# Substitutions in a nanobody against a RelE/ParE family toxin

The target was a type II toxin-antitoxin system RelE/ParE family toxin from Pseudomonadota, or possibly one domain of it: MAEEDLLCILEFIGEDDPDAALALVQMIREKVEGLRVRPRLYRAGRVSGTREMVVHHNYIVVYSIDADVVEILNVKHARQEWP

The starting binder was a 126-residue nanobody: EVQLLESGGGEVQPGGSLRLSCAASGFSFDNAEMSWYRQAPGKQREWVSTIIPKYRPYYAESVKGRFTISRDNAKNTLYLQMSSLRAEDTAVYYCAANPPFRLRIPLSNPGPGKYWGQGTLVTVKP

Predicted starting complex, target first:
């Protein structure tokens, strides 16, 4: 899930550069909240019914929109294979 | 209602130590991401340290090795142990609570913002 994905990013980057890890997680949090204002700005995702927001050139937030609610599904590294 | 109240500031000699406290209420402290910031007169507020539940704390380069952030969940209190204090550490120190990650974000609900305390003054004498 997205919260667990963020914690993994923090642990992975934080071994070498904890300041960069914290800054990235904070930026992701802010960008995710911004989806409330422009939920349909980003492209359809590789999984049907999802959208993908590139946050950093290496990270993607996978989300969906159901009625008037944005649901945050995952945060993936761009080189990570998924689904 | 969220409240953050800092205490423990004061005057100290260079090389001295202080422990700042931040009493928190009105939210789930155990799961909160908590931070310290500081602002010297006439300067922009700068990040000092952040503690995330279940992970190691993070520090600004200027305070690494001298400051230690900690939390006591039983007392809903955040701490900053400052040592080897220098004149450039003189500032008002602020406690902050970051908004939680929301997995479901209603378009009509902006959610909580970042919460700030009123600050506590630390003065390191020349």
């Amino acid at each position: 899930m997205a919260e667990e994905d963020l914690l993994c990013i923090l642990e992975f980057i934080g071994e070498d550069d904890p300041d960069a890890a914290l800054a990235l997680v904070q930026m992701i949090r802010e960008k995710v909240e911004g989806l409330r204002v422009r939920p349909r700005l980003y492209r359809a995702g590789r999984v049907s019914g999802t959208r993908e927001m590139v946050v950093h050139h290496n990270y993607i937030v996978v989300y969906s929109i159901d009625a008037d609610v944005v649901e945050i599904l995952n945060v993936k590294h761009a080189r990570q294979e998924w689904p | 209602e969220v409240q953050l109240l800092e205490s423990g500031g004061g005057e100290v000699q260079p090389g001295g130590s202080l422990r700042l406290s931040c009493a928190a209420s009105g939210f789930s402290f155990d799961n909160a991401e908590m931070s310290w910031y500081r602002q010297a007169p006439g300067k922009q507020r700068e990040w000092v340290s952040t503690i995330i539940p279940k992970y190691r704390p993070y520090y600004a380069e200027s305070v690494k090795g001298r400051f230690t952030i900690s939390r006591d969940n039983a007392k809903n209190t955040l701490y900053l142990q400052m040592s080897s204090l220098r004149a450039e550490d003189t500032a008002v120190y602020y406690c902050a609570a970051n908004p939680p990650f929301r997995l479901r974000i209603p378009l009509s609900n902006p959610g909580p913002g970042k919460y700030w305390g009123q600050g506590t003054l630390v003065t390191v004498k020349p």

The site comprised a helical face of the toxin and an adjoining strand, Val69 to Ile72. The nanobody's CDR2 lay near target Leu10 and Leu22, while CDR3 ran along the strand and the helix bearing Arg29 and Arg36. Residues are numbered sequentially along each chain, without an antibody numbering scheme. All structures and binding outcomes here were computed, not measured. Each mutant was made from, and compared with, the best design to that point, called the working design.

## Lysine in place of Phe101, tyrosine in place of Asn109

Given these two CDR3 substitutions, the binder was predicted to bind far worse. Phe101 had rested against target Leu6 and Arg29, while Asn109 only grazed target Arg36. The mutant could not be placed reliably. A lysine beside a leucine and an arginine seemed a poor match, though the tyrosine may have contributed.

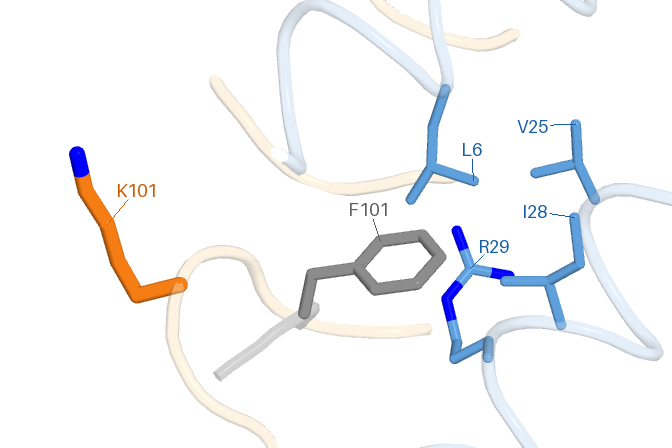
Lysine (orange) in place of Phe101 (gray), overlaid on the earlier pose, with target Leu6, Val25, Ile28 and Arg29 in blue. Each close-up shows one of several predicted models, with close polar atoms joined by dashes; a bond that most other predictions lack is treated as absent in the text.

## Leucine in place of Ile105

Introducing leucine here brought a steep decline in predicted binding. Ile105, in CDR3, had nestled among target Val32, Glu33, Arg36 and Ile72, its backbone hydrogen-bonded to that of Val70. The mutant had no dependable pose. Since the two side chains share size and hydrophobicity, the position of the branch probably mattered: isoleucine branches at the beta carbon, which also suits an extended backbone.

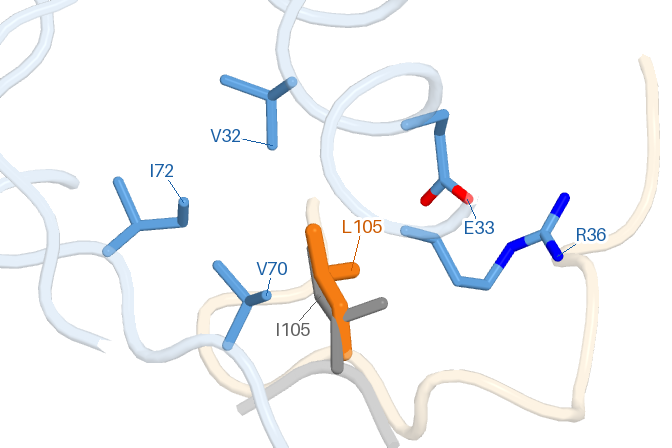
Leucine in place of Ile105, beside target Val32, Glu33, Arg36, Val70 and Ile72.

## Leucine in place of Phe101, glycine in place of Arg102

The effect of this pair on the modelled hold was a severe loosening, with no trustworthy placement. It removed both the ring against target Leu6 and Arg29 and the salt bridge from Arg102 to target Glu33. Either loss, or glycine's flexibility, could have been responsible.

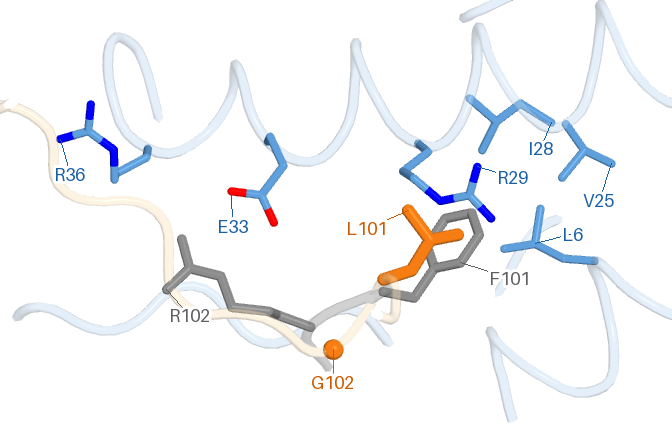
Leucine and glycine in place of Phe101 and Arg102, overlaid on the earlier pose near target Leu6, Arg29, Glu33 and Arg36.

## Proline in place of Ile105, glycine in place of Leu107

With these substitutions, the binder was expected to bind far worse, and no convincing complex emerged. Leu107 had lain against target Arg36, Pro39 and Asp68, packing that glycine cannot supply. Proline lacks an amide hydrogen and may have disrupted the backbone pairing with target Val70.

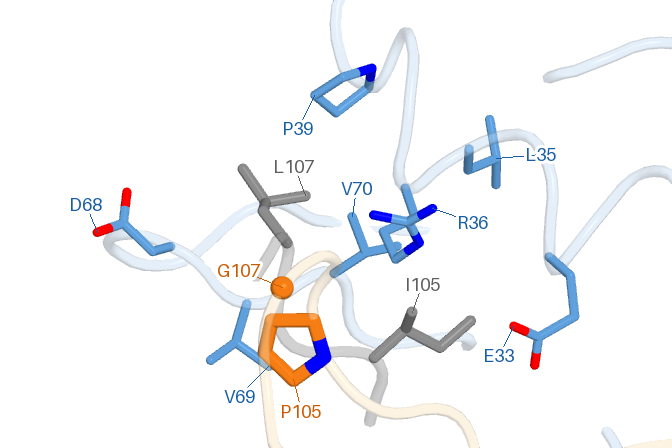
Proline and glycine in place of Ile105 and Leu107, overlaid on the earlier pose near target Arg36, Pro39, Asp68 and Val70.

## Serine in place of Pro112

Introducing serine gave essentially no shift in predicted binding. Neither residue at this CDR3 position kept in touch with the toxin. Contacts appeared elsewhere, including binder Ile52 against target Leu10 and a hydrogen bond from binder Asn98 to target Gln26, but brought no evident benefit. Proline was retained.

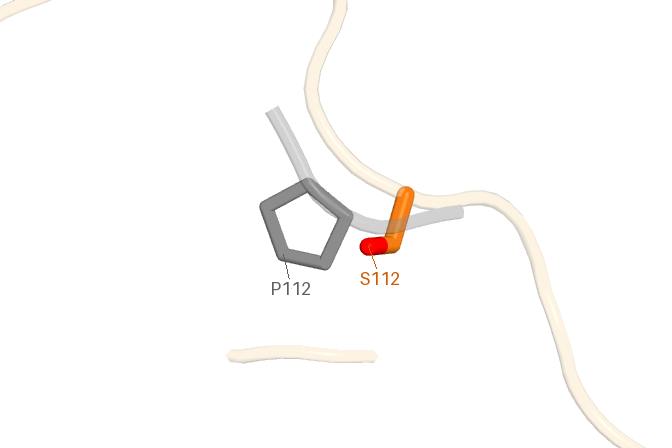
Serine in place of Pro112, with no target residue near enough to draw.

## Glycine in place of Tyr55, valine in place of Pro99

This change left the computed hold much looser and the pose unresolved. Tyr55, in CDR2, had leaned on target Leu7 and Glu11 and hydrogen-bonded to the latter, whereas Pro99 merely brushed target Arg29. Lost packing or greater freedom in either loop could have explained the result.

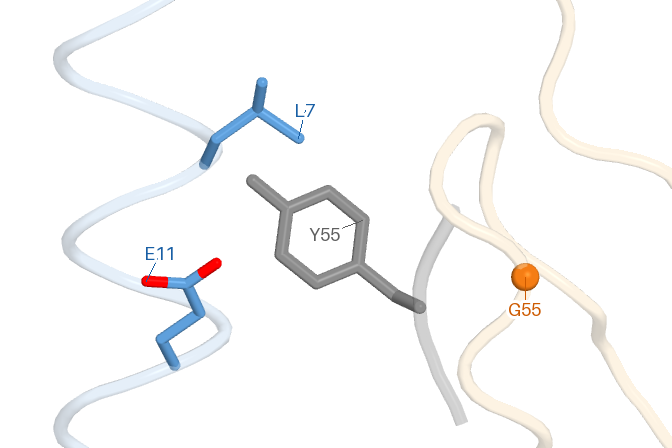
Glycine in place of Tyr55, beside target Leu7 and Glu11.

## Lysine in place of Arg104, leucine in place of Ile105

Given this pair, the binder was predicted to bind far worse, with no credible pose. Arg104 had lain along target Val69 and formed a salt bridge with Glu71. Lysine kept the charge, but its effect could not be judged, because leucine at 105 had been so damaging alone.

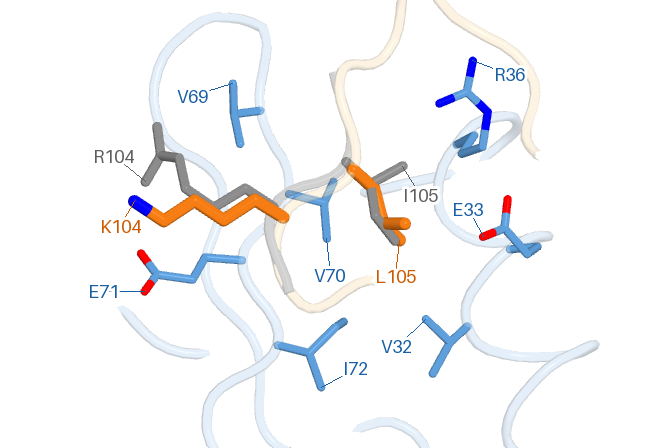
Lysine and leucine in place of Arg104 and Ile105, near target Val32, Arg36 and Val69 to Ile72.

## Phenylalanine in place of Leu103, asparagine in place of Ile105

Introducing these residues produced a large drop in predicted binding and no reliable complex. Leu103 had paired through its backbone with target Ile72. Asparagine at 105 would have put a polar amide against target Val32 and Ile72, a plausible penalty, although the added bulk at 103 could also have hurt.

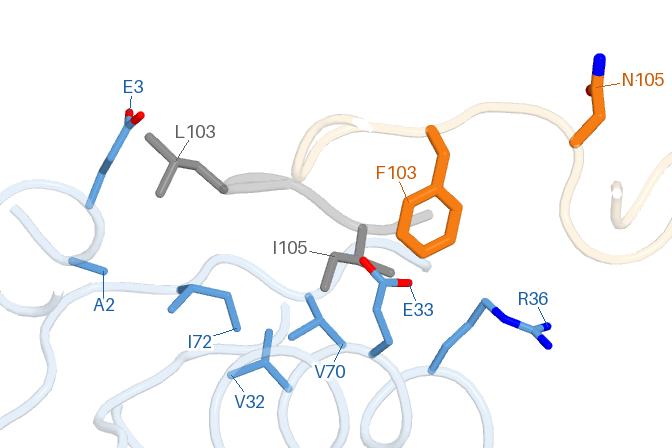
Phenylalanine and asparagine in place of Leu103 and Ile105, overlaid on the earlier pose near target Ala2, Glu3, Val32 and Ile72.

## Valine in place of Ile52

The effect of valine on the modelled hold was a plain loosening. Ile52, in CDR2, had only skimmed target Leu10 and Leu22. Valine settled against Leu10, and binder Asn98 gained contact with target Arg29, so the contacts did not explain the decline.

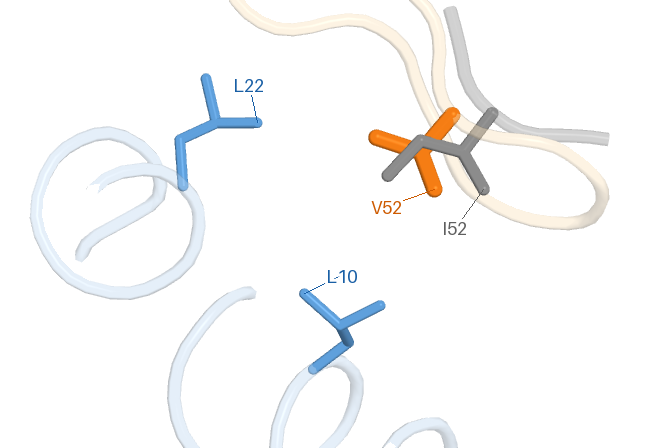
Valine in place of Ile52, beside target Leu10 and Leu22.

## Glycines in place of Arg56 and Arg102

With both glycines, the binder was expected to bind far worse and could not be positioned with confidence. Arg56 had hydrogen-bonded to the backbone of target Gly14, and Arg102 had paired with target Glu33. Any relief from removing Arg102's charge near target Arg36 was apparently outweighed.

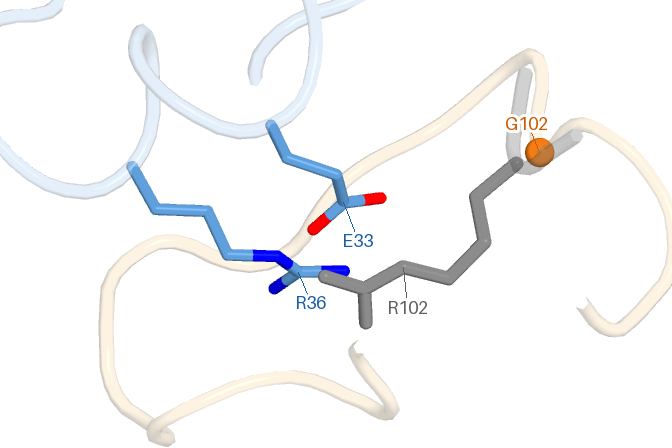
Glycine in place of Arg102, beside target Glu33 and Arg36.

## Lysine in place of Tyr55, aspartate in place of Ile105

Introducing these charges brought a sharp fall in predicted binding, with no settled pose. Aspartate would have faced target Val32, Ile72 and the like-charged Glu33, probably at considerable cost. Lysine might have paired with target Glu11, as tyrosine's former partner, but its effect was not isolated.

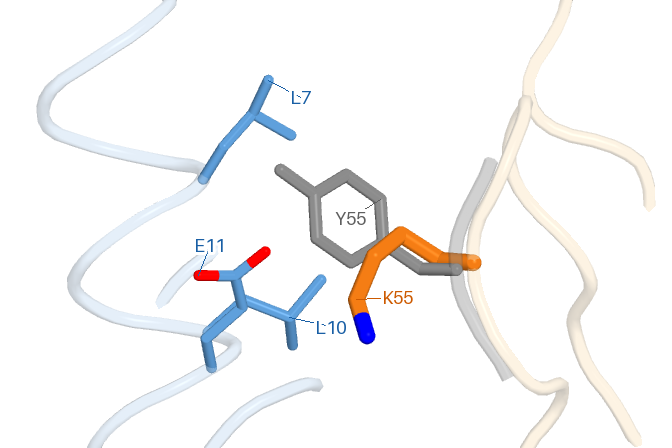
Lysine in place of Tyr55, overlaid on the earlier pose near target Leu7, Leu10 and Glu11.

## Leucine in place of Tyr58

This CDR2 change made the computed hold tighter, and the mutant became the working design. Tyr58 had pressed against target Leu10, Pro18 and Leu22, whereas leucine only brushed Leu10 and Pro18. Meanwhile binder Ile52 closed onto target Leu10, and binder Glu33 gained a hydrogen bond to target Gln26. The smaller side chain may have let its neighbours seat better.

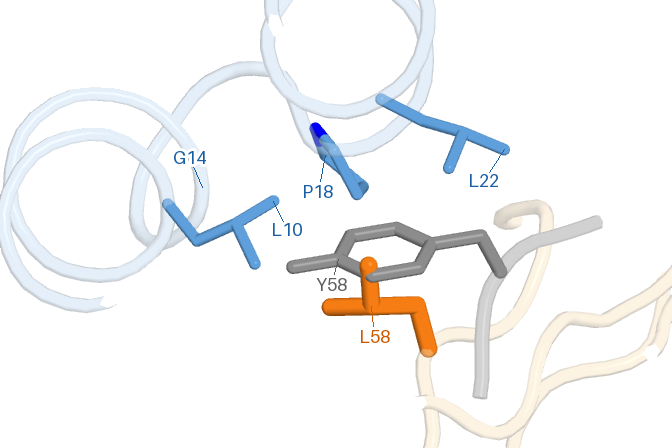
Leucine in place of Tyr58, beside target Leu10, Gly14, Pro18 and Leu22.

## Phenylalanine in place of Ile52, glycine in place of Tyr55

Given this pair, the new working design was predicted to bind far worse and lost its defined pose. Ile52 had contacted target Leu10, and Tyr55 had covered target Leu7, Leu10 and Glu11, with hydrogen bonds to the helix backbone. Phenylalanine may have crowded Leu10, while glycine offered nothing to replace the tyrosine ring.

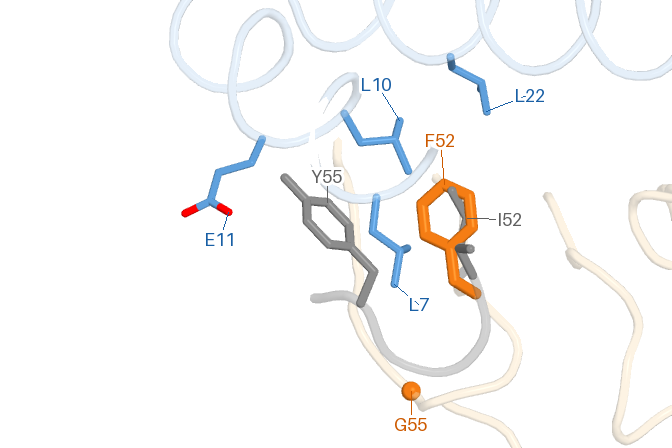
Phenylalanine and glycine in place of Ile52 and Tyr55, overlaid on the earlier pose near target Leu7, Leu10, Glu11 and Leu22.

## Leucine in place of Tyr55, threonine in place of Leu103

Introducing these substitutions improved predicted binding, and both were carried forward. Where tyrosine had reached toward target Leu7 and Glu11, Leu55 occupied a nonpolar patch formed by target Leu10, Gly14, Pro18, Ala21 and Leu22. Binder Lys54 took over the packing against Leu7 and Glu11, and binder Ile52 reached Leu22, while framework Trp47 lost contact with target Pro18, Asp19 and Leu22.

Thr103 kept the backbone hydrogen bond to target Ile72, and threonine generally suits strands. The CDR2 repacking was the more visible change, but neither substitution was tested alone.

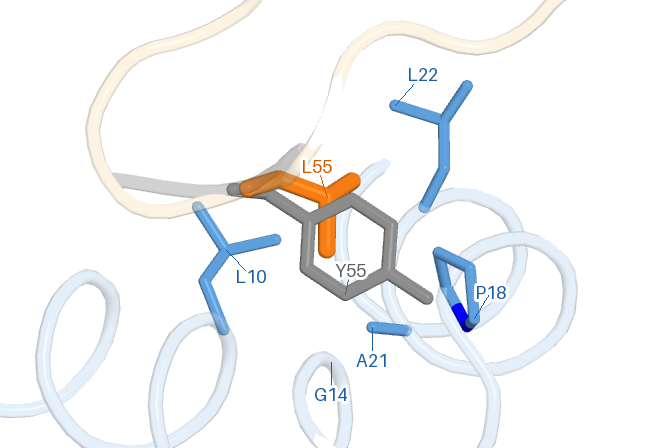
Leucine in place of Tyr55, with the old binder overlaid on the new pose, near target Leu10, Gly14, Pro18, Ala21 and Leu22.

## Leucine in place of Ile105, alongside Leu55, Leu58 and Thr103

In this background, leucine made the modelled hold far looser, although a pose survived. It retained the backbone bond to target Val70 and touched Val32, Arg36, Val70 and Ile72, but no longer target Glu33. Binder Arg104 lost its packing on target Glu71, Phe101 left target Ala2, and Arg56 lost its bond to target Glu15. New contacts from binder Pro110 and Gly111 did not compensate. The altered branching seemed to unsettle the wider interface.

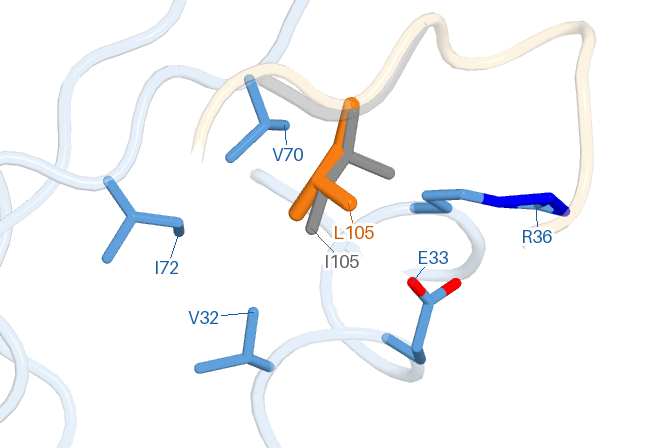
Leucine in place of Ile105, among target Val32, Glu33, Arg36, Val70 and Ile72.

## Phenylalanine in place of binder Glu33, glycine in place of Arg102

With this pair, the binder was expected to bind far worse, and its placement was uncertain. Its own Glu33, in CDR1, had made a salt bridge to target Arg29 and a hydrogen bond to Gln26. Arg102 had bridged to the toxin's Glu33. Losing these complementary charges probably hurt, though their shares could not be separated.

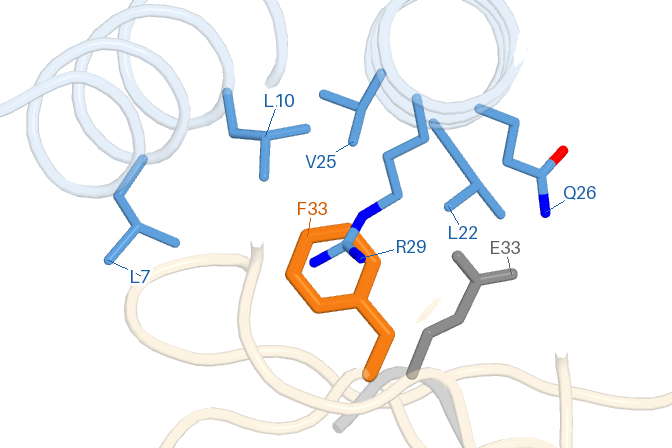
Phenylalanine in place of binder Glu33, near target Leu22, Val25, Gln26 and Arg29.

## Tryptophan in place of Pro99, isoleucine in place of Arg102

Introducing these residues caused a large decline in predicted binding. Trp99 made a backbone hydrogen bond to target Arg29, which proline had scarcely touched, but Ile102 gave up the salt bridge to target Glu33 and only grazed Ile72. Hydrogen bonds from binder Arg56 to target Glu15 and from binder Leu107 to target Arg36 also disappeared. Fresh packing by binder Pro53, Lys54 and Asn98 apparently could not offset these losses.

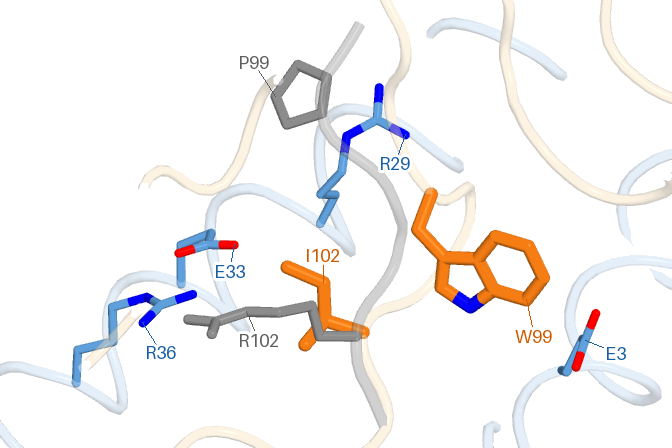
Tryptophan and isoleucine in place of Pro99 and Arg102, near target Glu3, Arg29, Glu33 and Arg36.

## The final design and what the target wants

The best design carried leucines in place of Tyr55 and Tyr58 and threonine in place of Leu103: EVQLLESGGGEVQPGGSLRLSCAASGFSFDNAEMSWYRQAPGKQREWVSTIIPKLRPLYAESVKGRFTISRDNAKNTLYLQMSSLRAEDTAVYYCAANPPFRTRIPLSNPGPGKYWGQGTLVTVKP

It was predicted to bind far better than the start, with moderate confidence in the modelled interface.

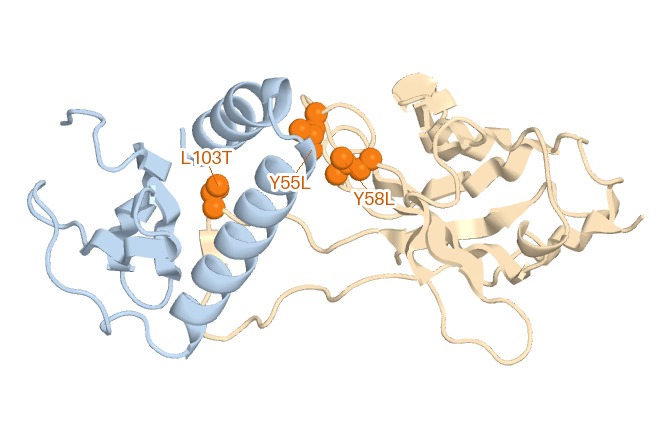
The final complex, with the target pale blue, the binder pale orange and the substituted side chains as orange spheres.

The predictions favored a CDR3 whose backbone paired with target Ile72, Val70 and Asp68 through positions 103, 105 and 107. Isoleucine at 105 was the clearest preference, since even leucine fared badly in both backgrounds. They also favored keeping the binder's aromatic Phe101, aliphatic Leu107, and charged Glu33, Arg102 and Arg104, the last three facing target Arg29, Glu33 and Glu71 respectively. That evidence was less direct, coming from contacts and paired substitutions.

Against the patch around target Leu10, Pro18 and Leu22, the predictions favored medium-sized aliphatic side chains in CDR2: isoleucine over valine at 52, leucine at 58, and leucine at 55 when accompanied by threonine at 103. They disfavored every mutant that replaced Ile105, removed Phe101 or Arg102, or reduced a contacting side chain to glycine.